A tryptophan, the only one in its chain, sits in a helix at the binding site of the target, an extracellular CFEM domain-containing membrane protein from Zymoseptoria tritici. The binder is an antibody Fv. All structures and binding effects described here are computed; none is measured.

Target sequence: MHLKNYLLVAAATVLGAVDARARVRCESALTPDATMRTVCWPNGGYTDLNDGKNCCIGDGHVGDFFKKCAAQKHGKIVGIQPNTCP

Starting Fv: VH: QVQLVQSGAEVKETGESLNISCKVSGNSFTYHWISWVRQMPGNGLEWMGRIFLGDSDTNYRPSFQGHVTISADKSTSTAYLQWRSLKASDTAMYYCARYLPPPPPYPGSEDDTDIWGQGTMVTVSS VL: EIVMTQSPLTLPVTPGAPASISCRSSQSLLEGDVDYFVDWYLQKPGQSPQLLIYLDSYRYSGVPDRFSGSGSGTDFTLKISRVEAEDVGVYYCMQLLLYVDFGQGTRLEIK

In silico complex, binder last:
Amino acid sequence: MHLKNYLLVAAATVLGAVDARARVRCESALTPDATMRTVCWPNGGYTDLNDGKNCCIGDGHVGDFFKKCAAQKHGKIVGIQPNTCP
Amino acid sequence: QVQLVQSGAEVKETGESLNISCKVSGNSFTYHWISWVRQMPGNGLEWMGRIFLGDSDTNYRPSFQGHVTISADKSTSTAYLQWRSLKASDTAMYYCARYLPPPPPYPGSEDDTDIWGQGTMVTVSS
Amino acid sequence: EIVMTQSPLTLPVTPGAPASISCRSSQSLLEGDVDYFVDWYLQKPGQSPQLLIYLDSYRYSGVPDRFSGSGSGTDFTLKISRVEAEDVGVYYCMQLLLYVDFGQGTRLEIK
């Protein structure tokens, strides 16, 4: 009973998450790699394969992305494009 | 499948100019940061700077700023390292590298690997 | 600029024995509450460097599980549980915080 419910929820969550991803970018005084490793990935984002300056992240985590970016030395949000990441 | 192919070895004299290249071949719809790394004879690796091929956004290690120029040509997916006036201390192996941050796996992408060019040996005689 | 200091600079090892390479940063690789990480590279004789370990402890694709990494803050370690002849070369730690900074290298040799 419970295992079937977990599988159905997990499948629906995966499918829904793909459609909710925004393309966001944080610029800071750190290297681009350090920025992505600290701002994007820990918040459940992944590197945009079409432009490695961008993070693809779920809408529910855009706020966390903003907080982490603002915490970076000279951190600035540069560009927000909702629902443009696969 | 993606490769960084560097220009051939150079033998130069002090005071000459030089431009060496690093071409990204393979899947060209993905733009990344290309770094230049120096290795002087018998010494370790030394990061010089990087460029984003898509818009030429460039970062230098301060000790190299003003001594070399890093540039790119987006239409040919090529990065360049340039000297206006070579010194004997510029004798080294020069690598270009694409440091892809290894992301959490994105389904279906083998192209997000860390890749180094084969190196370009530059010899500067005084 | 962050100075990455490796120890030892030369490491002779009997085949099959363990090896350990230390890397220390001149300042903490913490920015705010965030740990930044060290990557490890191997440059075999006559070759370009190749990635072994990223984010302190993750093995790059195709790297044998006898390689492991750990550490944080200022102290980082690469371990090889059983050294093989193919492991000969120069090992570099690297950090990406403000600039890209390599350690001076550790040359692993089979004795």
């Amino acid at each position: 009973m419970h295992l079937k419910n977990y599988l159905l929820v997990a499948a629906a969550t995966v499918l829904g998450a793909v459609d909710a991803r925004a393309r966001v970018r944080c610029e800071s005084a750190l290297t681009p790699d350090a920025t992505m490793r600290t701002v994007c990935w820990p918040n459940g984002g992944y590197t945009d394969l079409n432009d490695g300056k961008n993070c693809c992240i779920g809408d529910g985590h855009v706020g966390d992305f903003f907080k982490k970016c603002a915490a970076q030395k000279h951190g600035k949000i540069v560009g927000i494009q909702p629902n443009t990441c696969p | 499948q993606v490769q960084l192919v560097q220009s051939g070895a150079e033998v130069k004299e002090t005071g000459e100019s030089l431009n060496i290249s690093c071409k990204v071949s393979g899947n060209s719809f993905t733009y990344h940061w290309i770094s230049w790394v120096r290795q002087m004879p018998g010494n370790g690796l030394e990061w010089m700077g990087r460029i984003f091929l898509g818009d030429s956004d460039t970062n230098y290690r301060p000790s190299f700023q003003g001594h070399v120029t890093i540039s790119a040509d987006k239409s040919t997916s090529t990065a360049y390292l340039q000297w206006r006036s070579l010194k004997a201390s510029d004798t080294a192996m020069y690598y270009c590298a694409r440091y892809l941050p290894p992301p959490p796996p994105y389904p279906g992408s083998e192209d997000d690997t860390d890749i180094w060019g084969q190196g370009t040996m530059v010899t500067v005689s005084s | 600029e962050i100075v990455m200091t490796q120890s030892p600079l030369t490491l002779p090892v009997t085949p099959g024995a363990p090896a350990s390479i230390s890397c220390r940063s001149s300042q903490s690789l913490l920015e705010g509450d965030v740990d930044y990480f060290v990557d490890w590279y191997l440059q075999k004789p006559g070759q370009s460097p190749q990635l072994l370990i990223y984010l302190d402890s993750y093995r790059y694709s195709g790297v044998p599980d006898r390689f492991s990494g750990s550490g944080s803050g200022t102290d980082f370690t690469l371990k090889i549980s059983r050294v093989e002849a193919e492991d000969v070369g120069v090992y570099y730690c690297m950090q990406l915080l403000l600039y890209v900074d390599f350690g001076q290298g550790t040359r692993l040799e089979i004795k």

Heavy-chain residues carry H:, light-chain residues carry L:, and target residues have no prefix. Numbering is sequential along each chain rather than following an antibody scheme. Each candidate is built on and compared with the baseline, the best design so far.

At the start, four CDR-H3 prolines lie against the tryptophan, W41. H:D55 and H:D57 form salt bridges with K53, and L:D39 forms one with R37.

## Candidate 1

With L:V34D in CDR-L1, predicted binding is reduced. The valine packs against K68, while the aspartate variant has no reliable pose. An acid might seem to suit a lysine, but the contact may depend on a nonpolar surface.

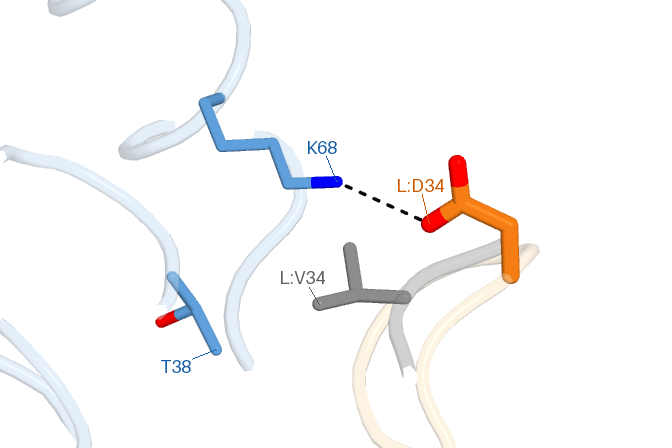
L:V34D near T38 and K68, with the old side chain gray, the new one orange and target residues blue. The close-ups each come from a single predicted structure, whose polar contacts are dashed; a bond that most other predictions lack is treated as absent in the text.

## Candidate 2

H:D55N in CDR-H2 leaves predicted binding essentially unchanged. The K53 salt bridge disappears, and the neutral amide only grazes N50, D51 and G52. New contacts may compensate: H:W33 hydrogen-bonds to the G52 backbone, and H:F52 packs against D51. The baseline keeps its aspartate.

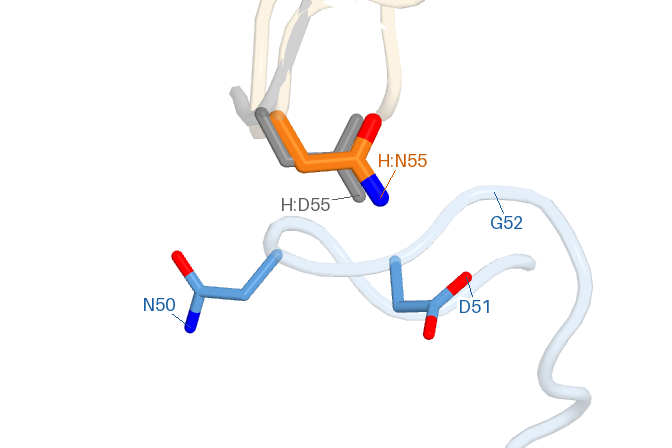
H:D55N near N50, D51 and G52, with the old binder laid onto the new pose.

## Candidate 3

H:D57A, also in CDR-H2, is inferior by the score. It removes the other salt bridge to K53, and the pose becomes uncertain. This acid may matter more than H:D55, although alanine gives up polarity and size as well as charge.

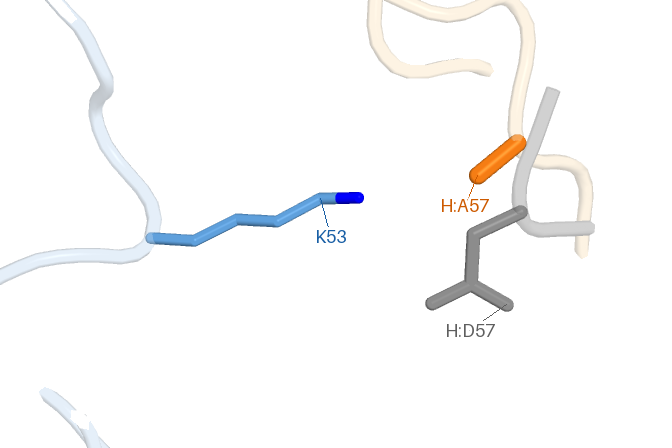
H:D57A beside K53.

## Candidate 4

Predicted binding is reduced by H:N59D. This CDR-H2 asparagine only brushes P32, and the variant cannot be placed confidently. The added charge may be unwelcome, but so faint a contact does not explain the result.

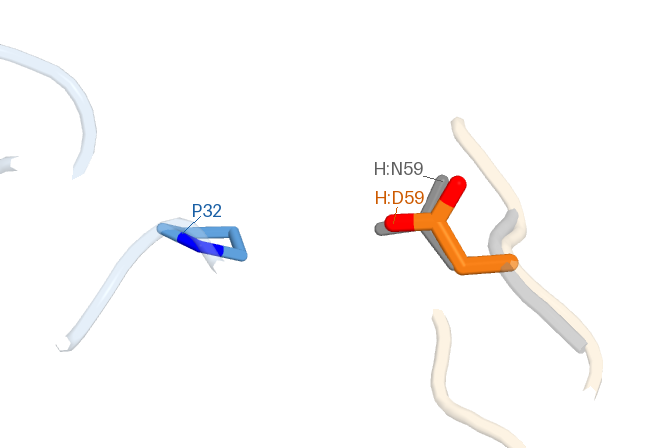
H:N59D near P32, with the variant laid onto the earlier pose.

## Candidate 5

H:F52Y, H:G108S and L:L97G together reduce predicted binding. In the baseline, H:F52 packs against K53 and H:G108 has no stable contact. L:L97, in CDR-L3, rests on L30 and shares a backbone hydrogen bond with T31. The variant adds two hydroxyls and deletes the leucine side chain, but it has no dependable pose, and the effects cannot be separated.

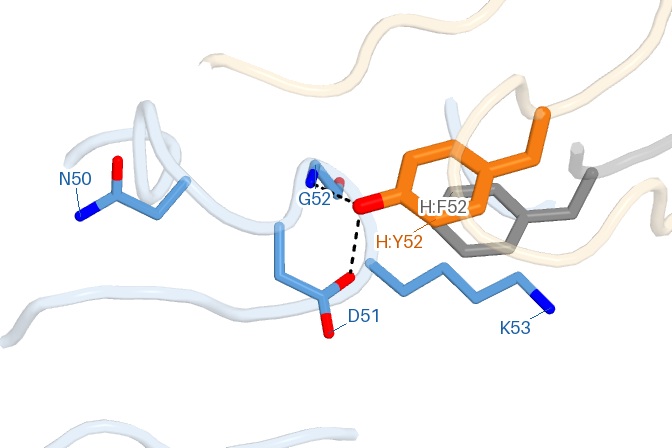
H:F52Y beside N50, D51, G52 and K53.

## Candidate 6

The combination of H:P103L, H:Y106F and L:L97I is inferior by the score. It replaces a rigid proline on W41, removes the hydroxyl from a tyrosine lying on Y46 and L49, and reshapes the side chain on L30. No clear pose emerges, suggesting that hydrophobic character alone does not preserve the fit.

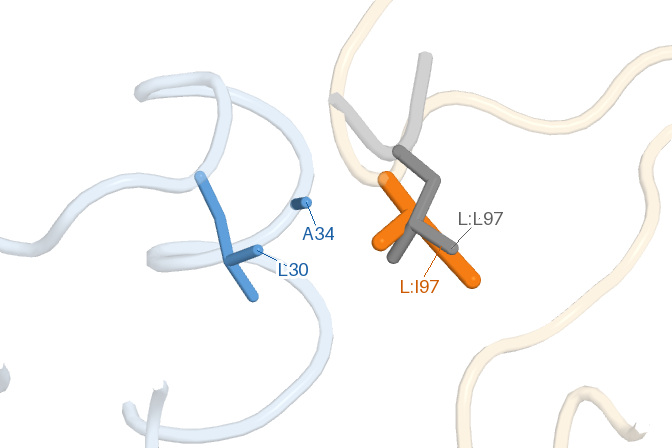
L:L97I near L30 and A34.

## Candidate 7

For H:P104I with L:D39H and L:L96Y, predicted binding is reduced. Another W41 proline is replaced, the acid paired with R37 is removed, and a larger ring succeeds the leucine against D33 and R37. The pose is unresolved, and any of the three could be responsible.

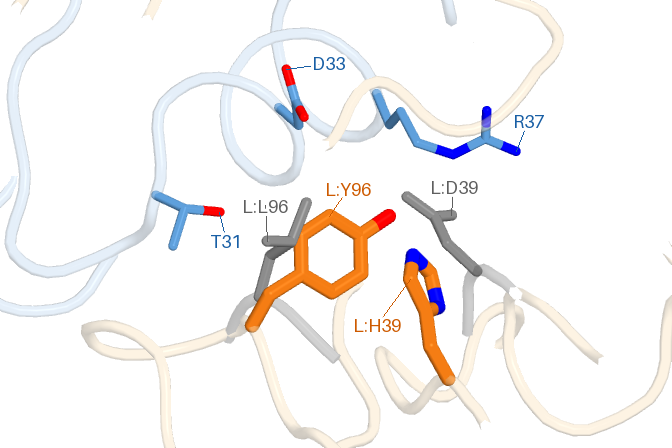
L:L96Y and L:D39H near T31, D33 and R37.

## Candidate 8

H:S109A in CDR-H3 reduces predicted binding. The serine has no lasting contact with the target, yet the alanine variant lacks a trustworthy pose. The contacts offer no explanation.

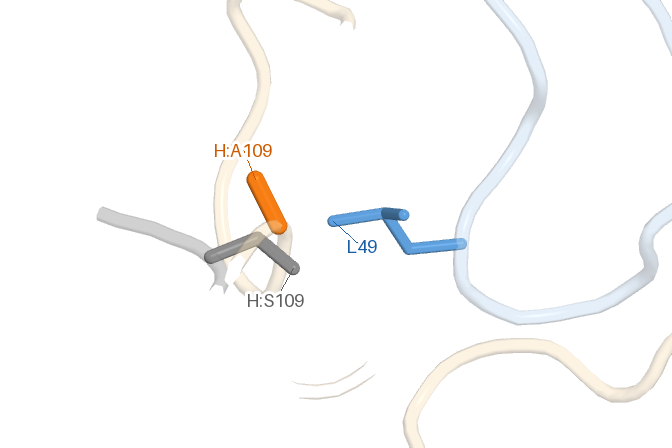
H:S109A near L49, with the variant laid onto the earlier pose.

## Candidate 9

With H:P102T in CDR-H3, predicted binding is greatly improved. The proline packs against W41, whereas the threonine packs against Y46. Elsewhere, H:Y31 gains a backbone hydrogen bond with G52, H:H32 meets L49 and H:F52 meets D51. Threonine frees the backbone from the proline ring, which plausibly lets the heavy chain settle along this target loop. The candidate becomes the baseline.

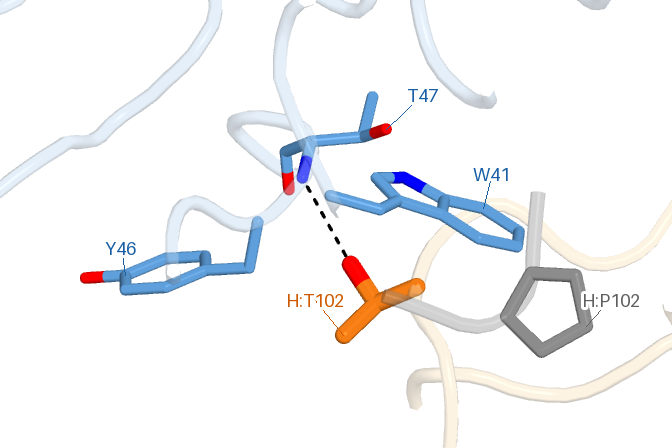
H:P102T near W41, Y46 and T47, with the old binder laid onto the new pose.

## Candidate 10

L:V34D, now on the H:P102T background, is far inferior by the score. The valine packs against T38 and K68, but the aspartate holds no steady contact. H:L100 and L:L55 also leave W41, and H:D112 leaves L49, despite some new packing elsewhere. Both trials of this mutation point to a preference for a nonpolar side chain.

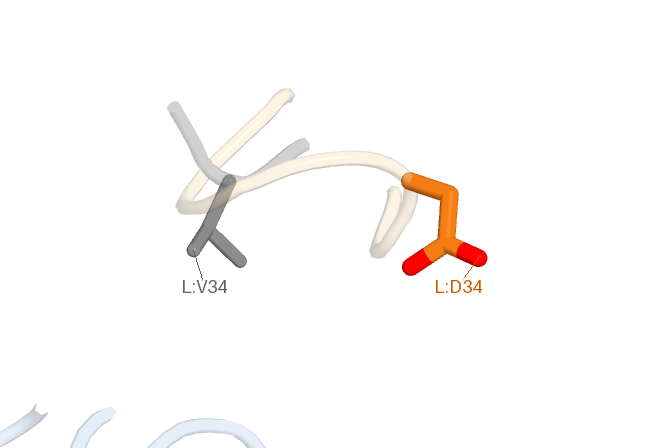
L:V34D, with the old binder laid onto the new pose and no target residue close enough to draw.

## Candidate 11

H:R98N, at the base of CDR-H3, sharply reduces predicted binding. The arginine only skims L49, and the asparagine makes no stable contact. H:T102 gains W41, but H:H32 and H:D112 both lose L49, so the arginine may work indirectly by positioning its neighbors.

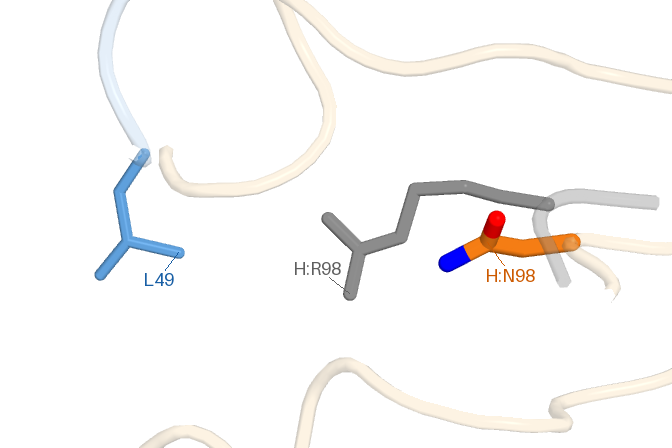
H:R98N near L49.

## Candidate 12

H:Y31H, H:R98S and L:E31G together are much inferior by the score, with no reliable pose. The baseline's H:Y31, in CDR-H1, covers N50 and D51 and bonds to the G52 backbone, while L:E31 barely reaches K73. A smaller ring or the renewed loss of H:R98 could be costly, but neither is isolated.

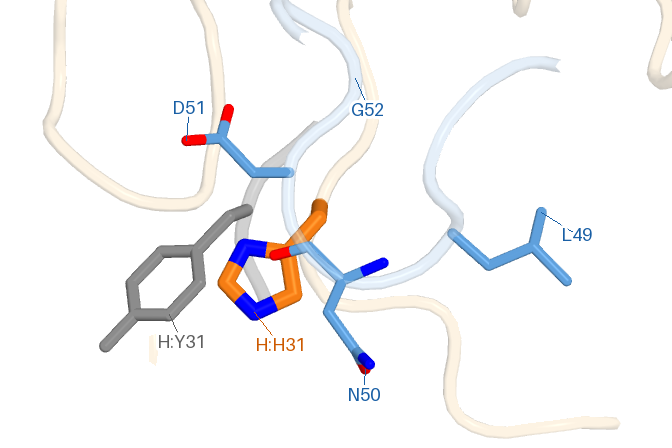
H:Y31H beside L49, N50, D51 and G52.

## Candidate 13

Predicted binding is greatly reduced by H:F52L, H:L100S and L:D39Q, and the pose is uncertain. Three interactions are altered at once: aromatic packing on D51, G52 and K53, hydrophobic packing on W41, and the R37 salt bridge. Their individual shares are unknown.

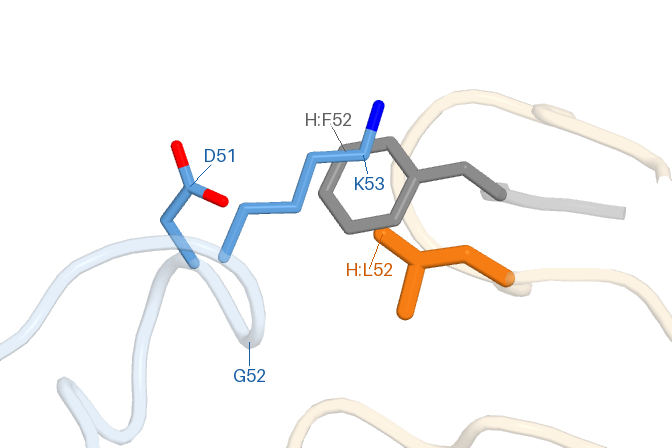
H:F52L beside D51, G52 and K53.

## Candidate 14

L:D39S alone, in CDR-L1, greatly reduces predicted binding. A short, neutral serine cannot reproduce the salt bridge to R37, and no convincing pose remains. Both combinations that remove this acid also fare poorly, which supports a need for negative charge here.

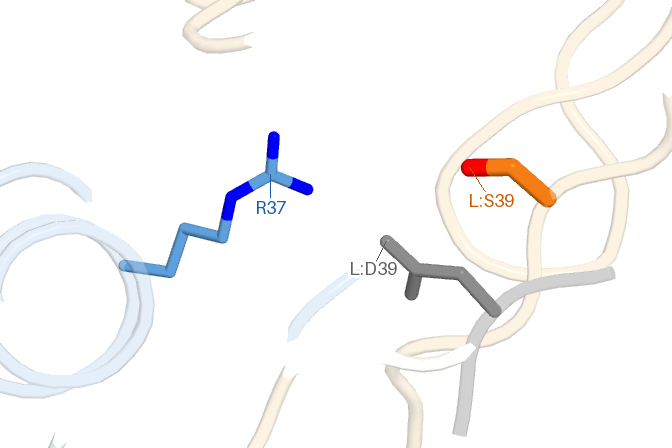
L:D39S beside R37.

## Candidate 15

H:H32D in CDR-H1 is inferior by the score. The histidine packs against L49 and hydrogen-bonds to its backbone, while the aspartate keeps neither contact. A carboxylate is probably a poor partner for a leucine flanked by the acidic D48.

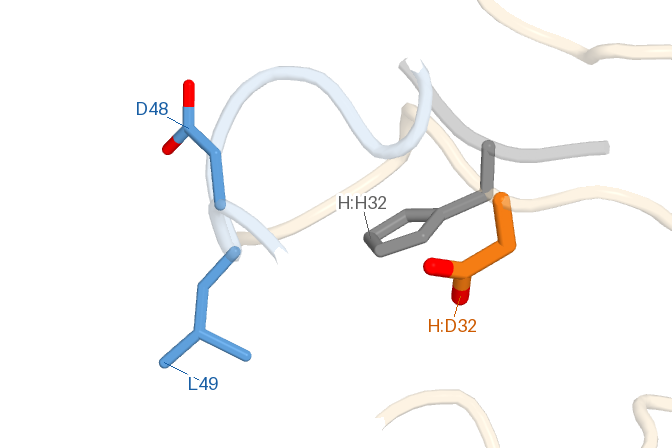
H:H32D near D48 and L49.

## Candidate 16

With H:W33Y, H:G108S and L:L97G, predicted binding is greatly improved. In CDR-H1, the tryptophan lies on P32 and K53, whereas the tyrosine covers T31, P32 and D33. H:S108 stays clear of the target, and L:G97 only grazes L30, T31 and A34. H:R50 gains a hydrogen bond to T31 and a salt bridge with D33, and H:N59 packs against T31. The three heavy-chain contacts gained in candidate 9 are lost.

Smaller side chains may let the T31–D33 segment sit closer. H:G108S and L:L97G also appear in the inferior candidate 5, but with a different partner and baseline, so no single mutation can be credited. All three are carried forward.

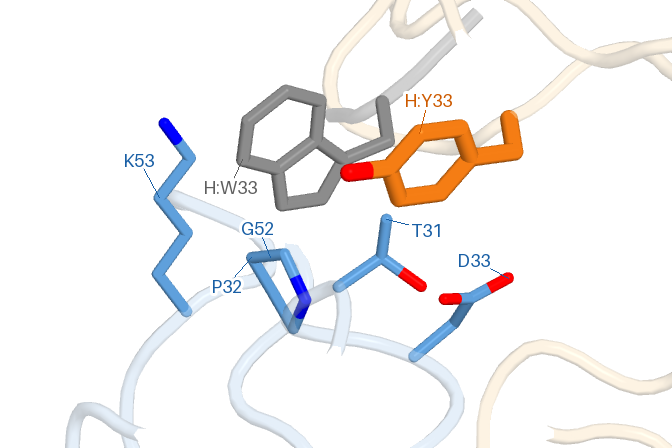
H:W33Y near T31, P32, D33, G52 and K53.

## Candidate 17

H:L100Y, L:L55I and L:L98I together sharply reduce predicted binding. H:Y100 keeps W41 and a hydrogen bond to R37, and adds packing on R37. L:I55, in CDR-L2, trades W41 for the target's L3, while position L:98 remains only in light contact. The pose shifts: H:Y31 and H:H32 regain bonds to G52 and L49, but H:Y31 loses D51, H:T102 loses L49 and H:P103 loses Y46. Altered shape around W41 may displace the binder, though no mutation is tested alone.

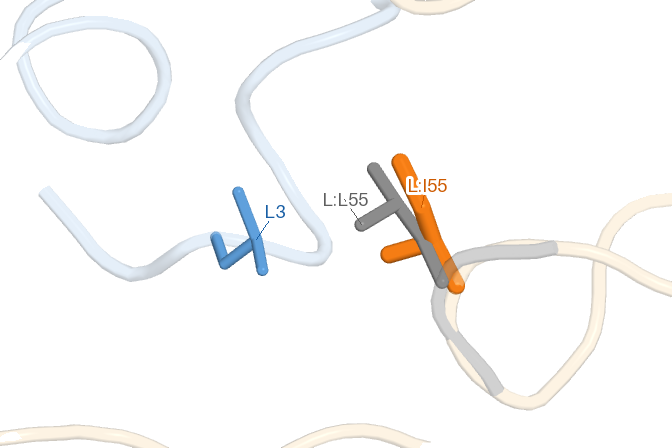
L:L55I near the target's L3, with the old binder laid onto the new pose.

## What the predictions favor

Candidate 16 is the best design overall, carrying H:W33Y, H:P102T, H:G108S and L:L97G. Its predicted binding is greatly improved over the start, and its interface is modelled confidently.

Final Fv: VH: QVQLVQSGAEVKETGESLNISCKVSGNSFTYHYISWVRQMPGNGLEWMGRIFLGDSDTNYRPSFQGHVTISADKSTSTAYLQWRSLKASDTAMYYCARYLPTPPPYPSSEDDTDIWGQGTMVTVSS VL: EIVMTQSPLTLPVTPGAPASISCRSSQSLLEGDVDYFVDWYLQKPGQSPQLLIYLDSYRYSGVPDRFSGSGSGTDFTLKISRVEAEDVGVYYCMQLGLYVDFGQGTRLEIK

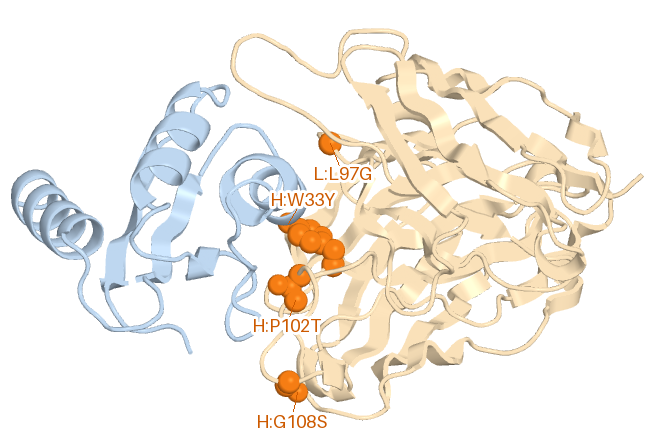
The final complex, with the target pale blue, the binder pale orange and side chains that differ from the start as orange spheres.

The predictions favor nonpolar cover for W41, supplied by H:L100, H:P103 and L:L55. Along the Y46–L49 loop they favor packing combined with hydrogen bonds: H:T102 bonds to the T47 backbone, and H:Y106 to that of L49. The T31–D33 segment is met by an aromatic ring at H:Y33, a positive charge at H:R50 and a neutral amide at H:N59. R37 calls for the acid at L:D39, while K53 pairs with H:D55, whose charge appears dispensable in the starting design.

The changes to avoid are removing the charge from L:D39 or H:D57, and placing aspartate at L:V34, H:H32 or H:N59. H:R98 and H:S109 also look worth keeping, since replacing them reduces predicted binding even though they make little or no direct contact.